# Nanobody mutations against a Paenibacillaceae endonuclease/exonuclease/phosphatase

The target is an endonuclease/exonuclease/phosphatase from Paenibacillaceae.

Target sequence: MNVITMTFNLRVNVDSDGSNAWPHRKHRAAAVITDASPDLFGTQEGSGAMLRDLDEALPEYGRIGTGRMGQGDRDGEHCAIYYKQADFSILQEGQFWLSETPEKPGSLGWDGSYPRICTWGLFQSTKDTGVRFYVVNTHFDHMGAVARQESAKLILDHIQRLRKEEALPVILMGDLNAGPGEAEIAILREALQDAYELLDEPAGRTFHDFKGGLEGEPIDYIFTTHDVEMVETIIYRDTYDGAYPSDHYPVSMKWRAASV

Starting nanobody, numbered sequentially rather than by an antibody scheme: EVQLVESGGGLVQPGGSLRLSCAASGFTISRTDMAWFRQAPGKEREFVAESNEDSPEMYGASVVGRFTMSRDDSKNTVYLQMNSLRAEDTAVYYCAAALISPRGTLKPYWGQGTLVTVSS

Predicted complex (target, then binder):
């Protein structure tokens, strides 16, 4: 079966964004998701209030994940995973902090300046119960280069443990706050497939500050384990009435899931 | 040209206080994540404090409760108020800004640093 997974940094709700603040663009965020119709998508920078707005606009999706500030955080930024709840069931879910103490909610990692989380789930197709896969969503620290590199290693260790329990496809997505030439991306690319390998041209920027444009390098990625058949990668650059859904472009990857 | 110029370092006794300043030019701090880091001799650079417009200030575990970061957007300047100073606070203190690189990635830009010495 074909599965579409999407990563989408929603841009936090701040008044200083003016006409681009979340209340003015939440309908555009919902519209790009509806148009792309992903089976699953990972969000970054969505507060609890923002995600409730998306839940209301996208009733066909359920979601997993909690906020980054501590245990049971409902209000802070999430790395949520949304899924078409008619098409997929959750068999397992978890969340850990990108730190030296991943089990400690709200912990700061290395040279990072904010708590950073990684949310993951084991999904099963309701249409073909032999189709199962892991999805992992994260958002790397923007200031701490050591934190980003160590976060990449920590996530690869976690993926390895998941696959020892059950050797299934894993889709990793998120805002990694790093260009293709940075060490943290090289660490991931050594172990995983990069969805940008499907593109005929360089991906270009994915962070565009509400200004659009093509030139530059991505910081939003989808990676997979090598047992994933990647089919198509799309970067969503459309406007809605002349304005963008976010200051990041969403990125999707279509892939073929095999029944076991 | 992006520049960050730290000032206010010096010699201070244990238990004393010091206020660092970082004057920014070539960008405005109002929408920029600004941070303080420090590096003691022979050690790796360590996170001290961060301020951005949307979240409470964050502090490293070794300084929380003693240091306070603030900003003055009208002067394009950030500050670090350091109280109850200890010998282990001796370091070069760096101001940093998270800015978009010409390639569209987010990167920290660093000042030259200001030396703080805590010694009796």
């Amino acid at each position: 079966m074909n599965v579409i997974t999407m990563t989408f940094n929603l841009r936090v709700n701040v008044d200083s964004d003016g006409s681009n603040a979340w209340p003015h663009r939440k309908h555009r965020a919902a519209a790009v998701i509806t148009d792309a119709s992903p089976d699953l998508f990972g969000t970054q920078e969505g507060s609890g209030a923002m995600l409730r707005d998306l839940d209301e606009a996208l009733p066909e999706y359920g979601r997993i994940g909690t906020g980054r500030m501590g245990q049971g955080d409902r209000d802070g930024e999430h790395c949520a995973i949304y899924y078409k709840q008619a098409d997929f069931s959750i068999l397992q879910e978890g969340q850990f902090w990108l730190s030296e103490t991943p089990e400690k909610p709200g912990s700061l990692g290395w040279d990072g300046s904010y708590p950073r989380i990684c949310t993951w789930g084991l999904f099963q197709s309701t249409k073909d119960t032999g189709v199962r896969f892991y999805v992992v969503n994260t958002h790397f620290d923007h200031m701490g280069a050591v934190a980003r590199q160590e976060s990449a290693k920590l996530i690869l260790d976690h993926i390895q443990r998941l696959r020892k329990e059950e050797a299934l496809p894993v889709i990793l997505m998120g805002d990694l706050n790093a260009g293709p030439g940075e060490a943290e991306i090289a660490i991931l690319r050594e172990a995983l497939q990069d969805a940008y390998e499907l593109l005929d041209e360089p991906a270009g920027r994915t962070f565009h500050d509400f200004k659009g444009g093509l030139e530059g390098e991505p910081i939003d990625y989808i990676f997979t384990t090598h047992d994933v058949e990647m089919v198509e990668t799309i970067i969503y650059r459309d406007t809605y009435d002349g304005a963008y859904p976010s200051d990041h472009y969403p990125v999707s990857m279509k892939w073929r899931a095999a029944s076991v | 040209e992006v520049q960050l110029v730290e000032s206010g370092g010096g010699l201070v006794q244990p238990g004393g206080s010091l206020r660092l300043s970082c004057a920014a030019s070539g960008f405005t701090i109002s929408r920029t994540d600004m941070a303080w880091f420090r590096q003691a001799p022979g050690k790796e650079r360590e996170f001290v404090a961060e301020s951005n417009e949307d979240s409470p200030e964050m502090y490293g575990a070794s300084v929380v409760g003693r240091f306070t970061m603030s900003r003055d957007d009208s002067k394009n300047t950030v500050y670090l108020q350091m109280n109850s100073l200890r010998a282990e606070d001796t370091a070069v203190y760096y101001c940093a800004a998270a800015l978009i690189s010409p390639r569209g990635t987010l990167k920290p830009y660093w000042g030259q640093g200001t030396l703080v010495t805590v010694s009796s």

All structures and binding effects here are computed estimates, untested by experiment.

## 1. What happens with A to E at position 98 and I to V at position 100?

This CDR3 pair scores far below the starting design and is dropped. Originally, A98 grazes the target's H142 and M143, while I100 rests against its F207. The mutant has no reliably modeled pose. Glutamate may crowd a charge into a small space, and valine may fall short of F207, but their effects cannot be separated.

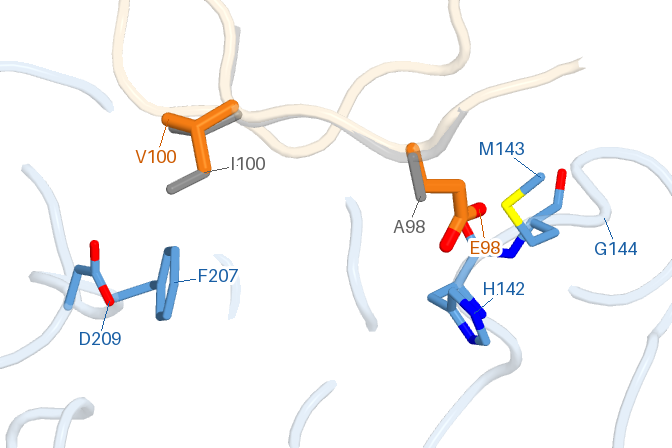
A to E at position 98 and I to V at position 100, overlaid on the earlier pose, with old side chains gray, new ones orange and target residues, including H142, M143 and F207, blue. Each close-up shows one of several predicted models, with close polar atoms joined by dashes; some don't hold up in repeat predictions, and the text doesn't count them.

## 2. How does G to R at position 104 fare?

Predicted binding is reduced, so the starting design stays. G104 in CDR3 lies lightly against the target's R205, F207, E217 and I219. With arginine, the binder's placement becomes uncertain. The loop may need glycine's small size or backbone flexibility here.

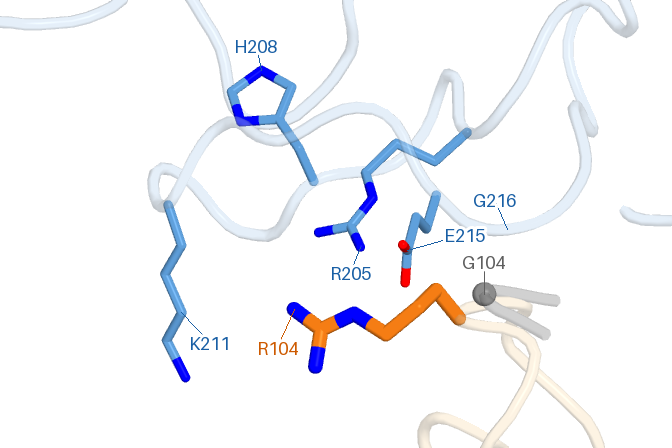
G to R at position 104, with target residues including R205, E215 and G216.

## 3. Does S to T at position 55 matter?

Predicted binding is essentially unchanged, and the mutation is not kept. S55 in CDR2 only brushes the target's Y114, and threonine makes no lasting contact, suggesting that this position contributes little. Elsewhere, the binder's P108 gains contact with the target's M143, without evident benefit.

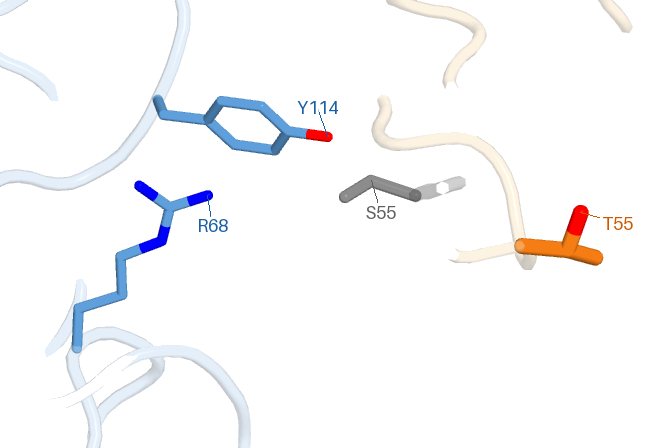
S to T at position 55, with target residues R68 and Y114.

## 4. What does K to F at position 107 do?

It is predicted to destabilize the complex severely and is discarded. K107 in CDR3 has no persistent contact with the target, yet the phenylalanine design cannot be placed with confidence. The contacts do not explain this, though a change in loop shape or charge could.

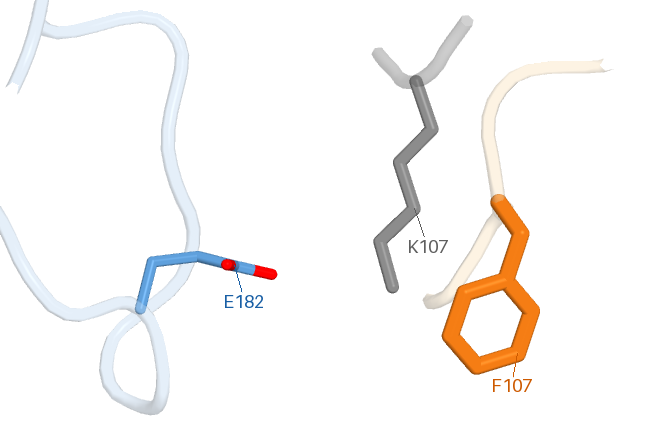
K to F at position 107, overlaid on the earlier pose, with target residue E182.

## 5. What follows from D to L at position 33?

The design scores below the starting one, which is retained. D33 in CDR1 sits against the target's H142 and hydrogen-bonds to it. Leucine is similar in size but its side chain cannot form that bond, which may be why no dependable pose emerges.

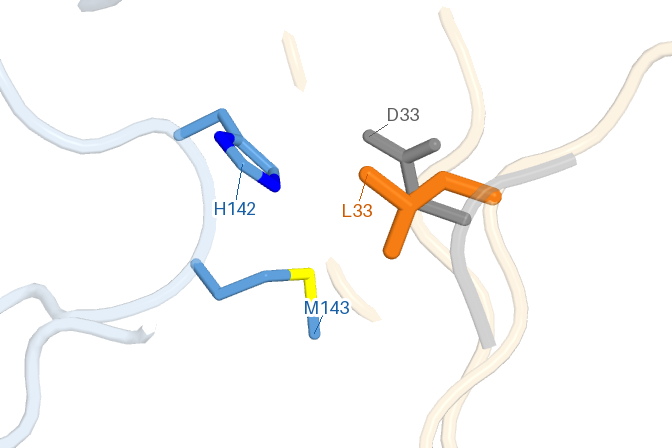
D to L at position 33, with target residues H142 and M143.

## 6. What about D to E at position 33 with D to F at position 54?

The pair is predicted to be tolerated, scoring about level with the starting design, and is not adopted. E33 preserves both the contact and the hydrogen bond with the target's H142, consistent with a preference for a carboxylate. In CDR2, F54 meets the target's V14 as aspartate did, while the binder's E50 loses packing against the target's S113. Opposing effects could be hidden in this result.

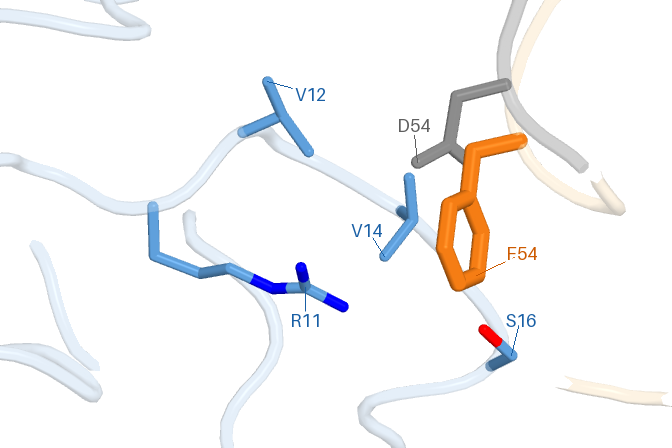
D to F at position 54, with target residues including V12, V14 and S16.

## 7. How does L to W at position 106 affect the complex?

Predicted binding is improved, making this the best design so far. L106 in CDR3 leans on the target's H142. Tryptophan keeps that contact and extends to the target's N177, touching it and forming a hydrogen bond. Its broad ring system and NH donor probably suit a site lined by polar side chains.

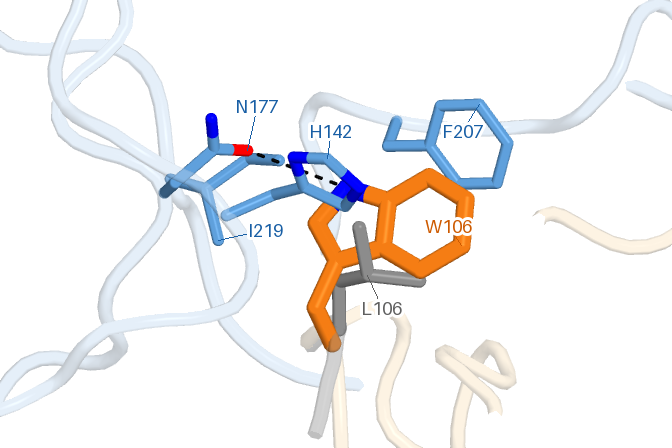
L to W at position 106, with target residues H142, N177, F207 and I219.

## 8. What comes of M to L at position 58 with T to R at position 105?

Together they are predicted to be very damaging relative to the W106 design, and neither is kept. Beforehand, M58 in CDR2 nestles against the target's M69, Y114 and P115, and T105 in CDR3 contacts its I219. The mutant lacks a trustworthy pose. Branched leucine or long, charged arginine could each disturb these nonpolar contacts.

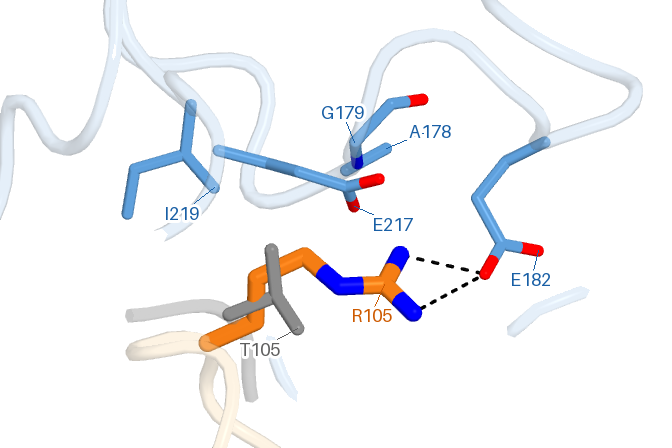
T to R at position 105, with target residues including E182, E217 and I219.

## 9. What is the effect of E to L at position 50?

This mutation scores far above the best design so far and is carried forward with W106. E50 in CDR2 hydrogen-bonds to the target's S113 and touches its Y114. Leucine fits against both, giving up that bond, and the binder's E53 also loses its bond to the target's S16. A likely explanation is that shielding a carboxylate from water here costs more than its hydrogen bond repays.

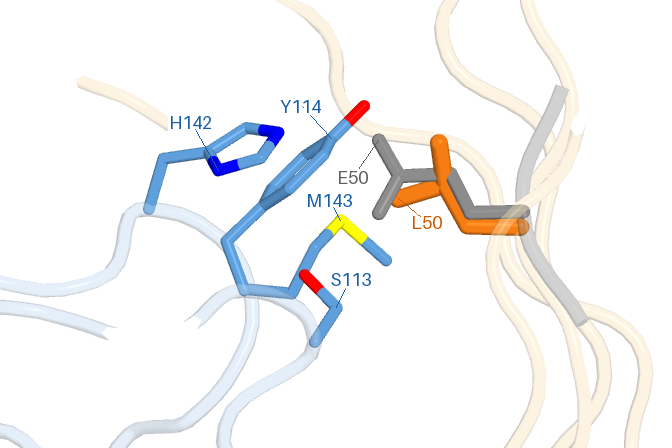
E to L at position 50, with target residues S113, Y114, H142 and M143.

## 10. How does M to L at position 58 do alone?

Against the design carrying L50 and W106, predicted binding is reduced, so methionine stays. M58 reaches the target's M69 and Y114, whereas leucine reaches only Y114. Framework residues F37 and F47 also lose contact with the target's M143 and G112, respectively. New contacts from the binder's D33 to Y114 and A35 to M143 do not compensate. Methionine's flexible, unbranched chain seems the better fit.

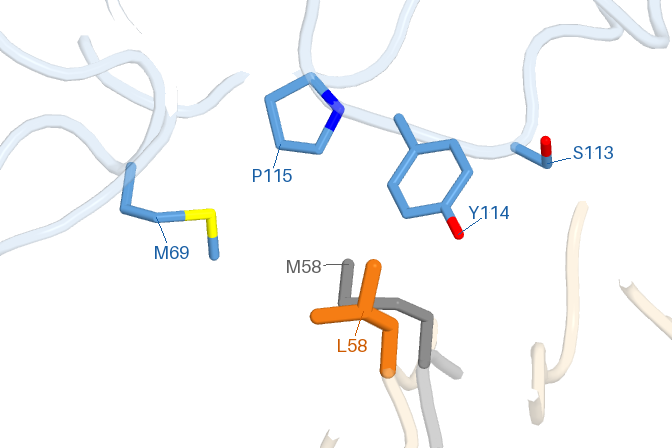
M to L at position 58, with target residues M69, S113, Y114 and P115.

## 11. What results from L to F at position 50 with R to Y at position 103?

The combination is predicted to destabilize the complex greatly and is set aside. F50 adds the target's H142 and M143 to leucine's contacts with S113 and Y114, but the binder's N52 loses its hydrogen bond to Y114. In CDR3, Y103 keeps the backbone pairing with the target's E217 and still touches G216, but lacks arginine's bond to the G216 backbone. Crowding by F50 is plausible, though either mutation could be responsible.

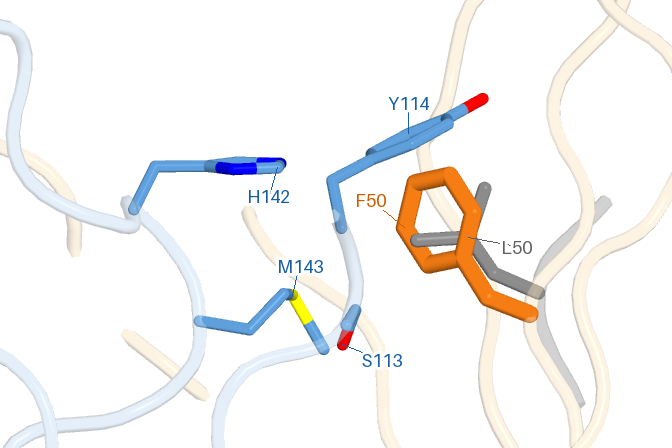
L to F at position 50, with target residues S113, Y114, H142 and M143.

## 12. Does D to L at position 54 change anything?

It scores below the best design so far and is not retained. D54 touches the target's V14 and hydrogen-bonds to its S16. Leucine keeps only the V14 contact, although the binder's E53 picks up a bond to S16. Leucine apparently gives up a polar interaction without reaching any new surface.

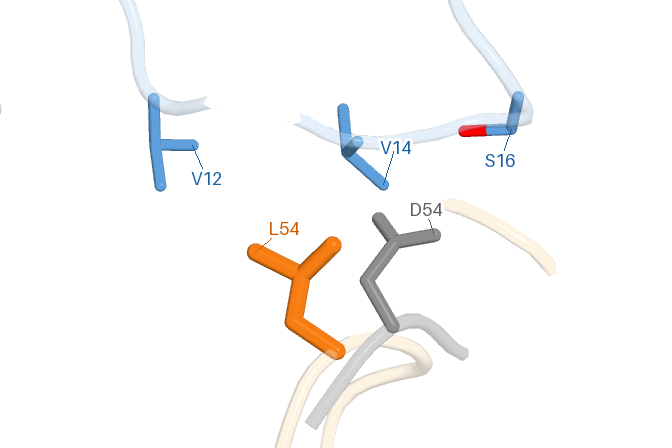
D to L at position 54, with target residues V12, V14 and S16.

## 13. What happens with P to A at position 102 and R to Q at position 103?

These CDR3 mutations leave predicted binding about the same and are not carried forward. A102 retains proline's backbone hydrogen bond to the target's R205. Q103 loses the bond to the target's G216 backbone but still touches that residue and pairs with the E217 backbone. This stretch seems to rely mainly on its main chain.

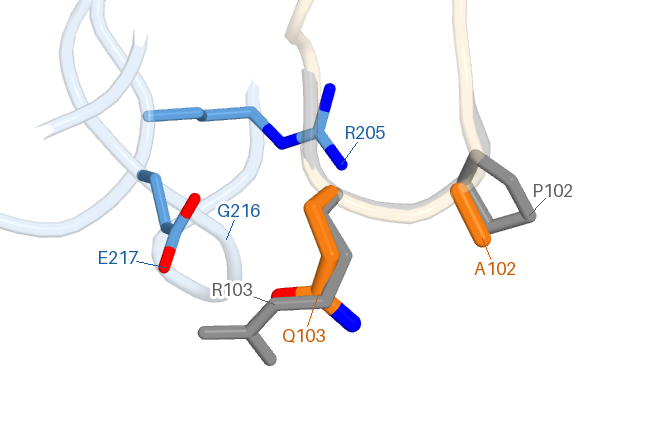
P to A at position 102 and R to Q at position 103, with target residues R205, G216 and E217.

## 14. How do D to Y at position 54 and P to V at position 108 fare?

The pair is predicted to be advantageous, and both join L50 and W106 in the best design so far. Y54 gives up aspartate's bond to the target's S16 but spans its V12 and V14. In CDR3, V108 meets the target's M143, where proline had no stable contact.

The binder's A35 also gains contact with M143 and its E53 with V14, while F37 and F47 lose M143 and G112. Its R31 now bonds to S16 other than through the backbone. Better nonpolar coverage may explain the gain, but neither mutation can take sole credit.

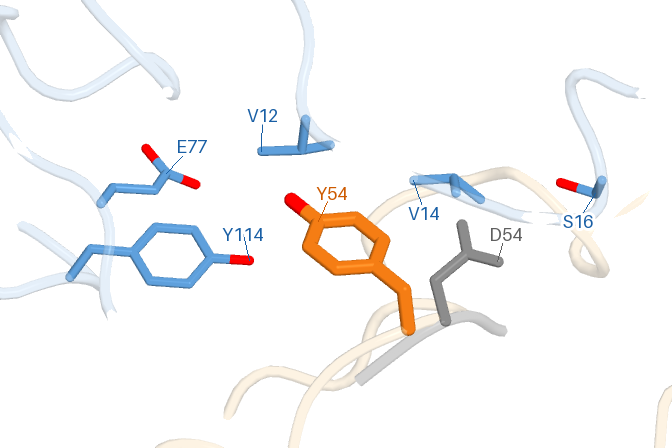
D to Y at position 54, with target residues including V12, V14 and S16.

## 15. What does W to F at position 106 do?

Predicted binding is reduced from the best design so far, and tryptophan remains. Phenylalanine still touches the target's H142 and N177 but cannot hydrogen-bond to N177. Elsewhere, the binder's D33 and F37 gain packing, while A35 and M58 lose some. Since leucine also lacks the N177 bond, tryptophan's NH probably matters, perhaps along with its size.

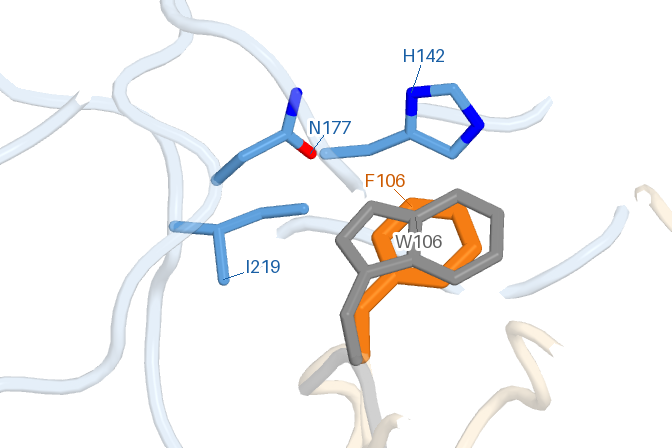
W to F at position 106, with target residues H142, N177 and I219.

## 16. Does R to K at position 103 make a difference?

The mutation is predicted to be tolerated, with no clear gain, so arginine stays. Lysine rests against the target's E217 instead of G216 and preserves the backbone hydrogen bond to E217. As with glutamine, the main chain appears to matter more than the particular long, polar side chain.

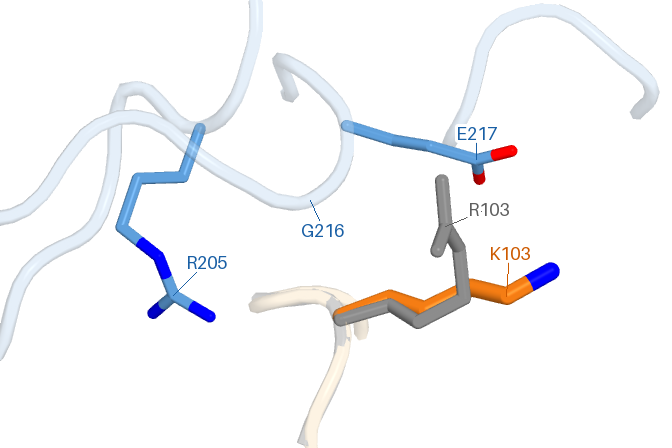
R to K at position 103, with target residues R205, G216 and E217.

## 17. What comes of Y to L at position 54?

It scores below the best design so far, and tyrosine is kept. Leucine holds the target's V14 but loses V12. The binder's E53 also loses V14, and R31's bond returns to the backbone of the target's S16. With V108 present in both designs, this isolates a preference for tyrosine over leucine, probably for its reach. Phenylalanine, tried only alongside E33, did not contact V12, so a ring alone may not suffice.

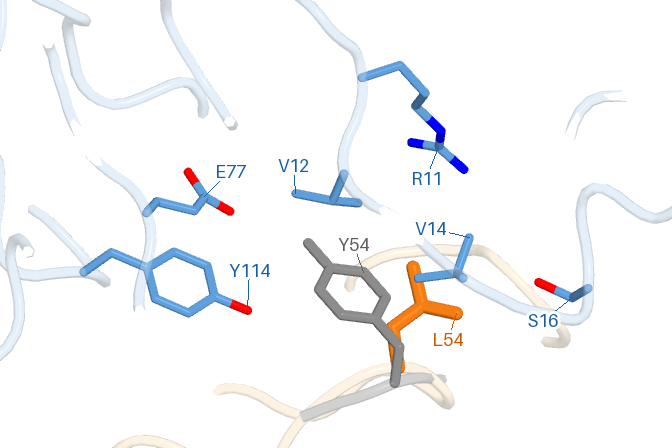
Y to L at position 54, with target residues including V12, V14 and S16.

## What does this target want from a binder?

Design 14 is the best overall, scoring far above the start with a confidently modeled interface. It carries E to L at position 50, D to Y at position 54, P to V at position 108 and L to W at position 106.

Final sequence: EVQLVESGGGLVQPGGSLRLSCAASGFTISRTDMAWFRQAPGKEREFVALSNEYSPEMYGASVVGRFTMSRDDSKNTVYLQMNSLRAEDTAVYYCAAALISPRGTWKVYWGQGTLVTVSS

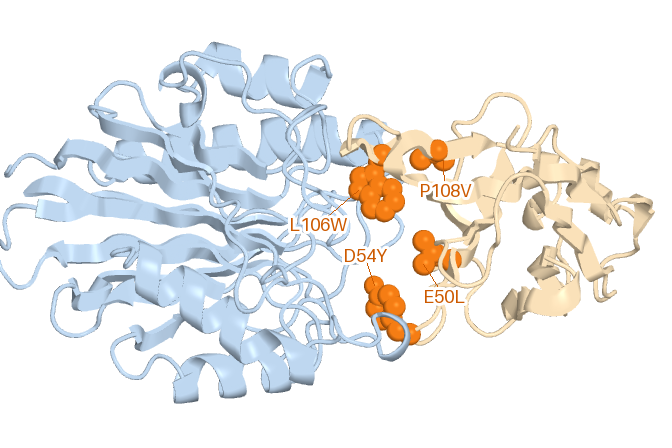
The whole final complex, with the target pale blue, the binder pale orange and side chains that differ from the start as orange spheres.

In CDR2, the predictions favor leucine at position 50 against the target's S113 and Y114, the largest gain from a single mutation. They also favor flexible methionine at 58 against M69, Y114 and P115, and tyrosine at 54 across V12 and V14, adopted together with valine at 108 against M143.

Around the target's H142, they favor side chains that can hydrogen-bond: a carboxylate at binder position 33, and tryptophan at 106, which also bonds to N177. Positions 102 and 103 hold the target's R205 and E217 through the binder's backbone and accept some substitutions. The modeled bonds from the binder's R31 to D17 and N52 to Y114 also support the interface, though neither position is mutated.

The predictions argue against leucine at 33, 54 or 58, arginine at 104, and phenylalanine at 106 or 107. E98 with V100, L58 with R105, and F50 with Y103 are strongly disfavored as pairs. Overall, they favor well-fitted nonpolar side chains that leave the hydrogen bonds to H142, N177 and Y114 intact.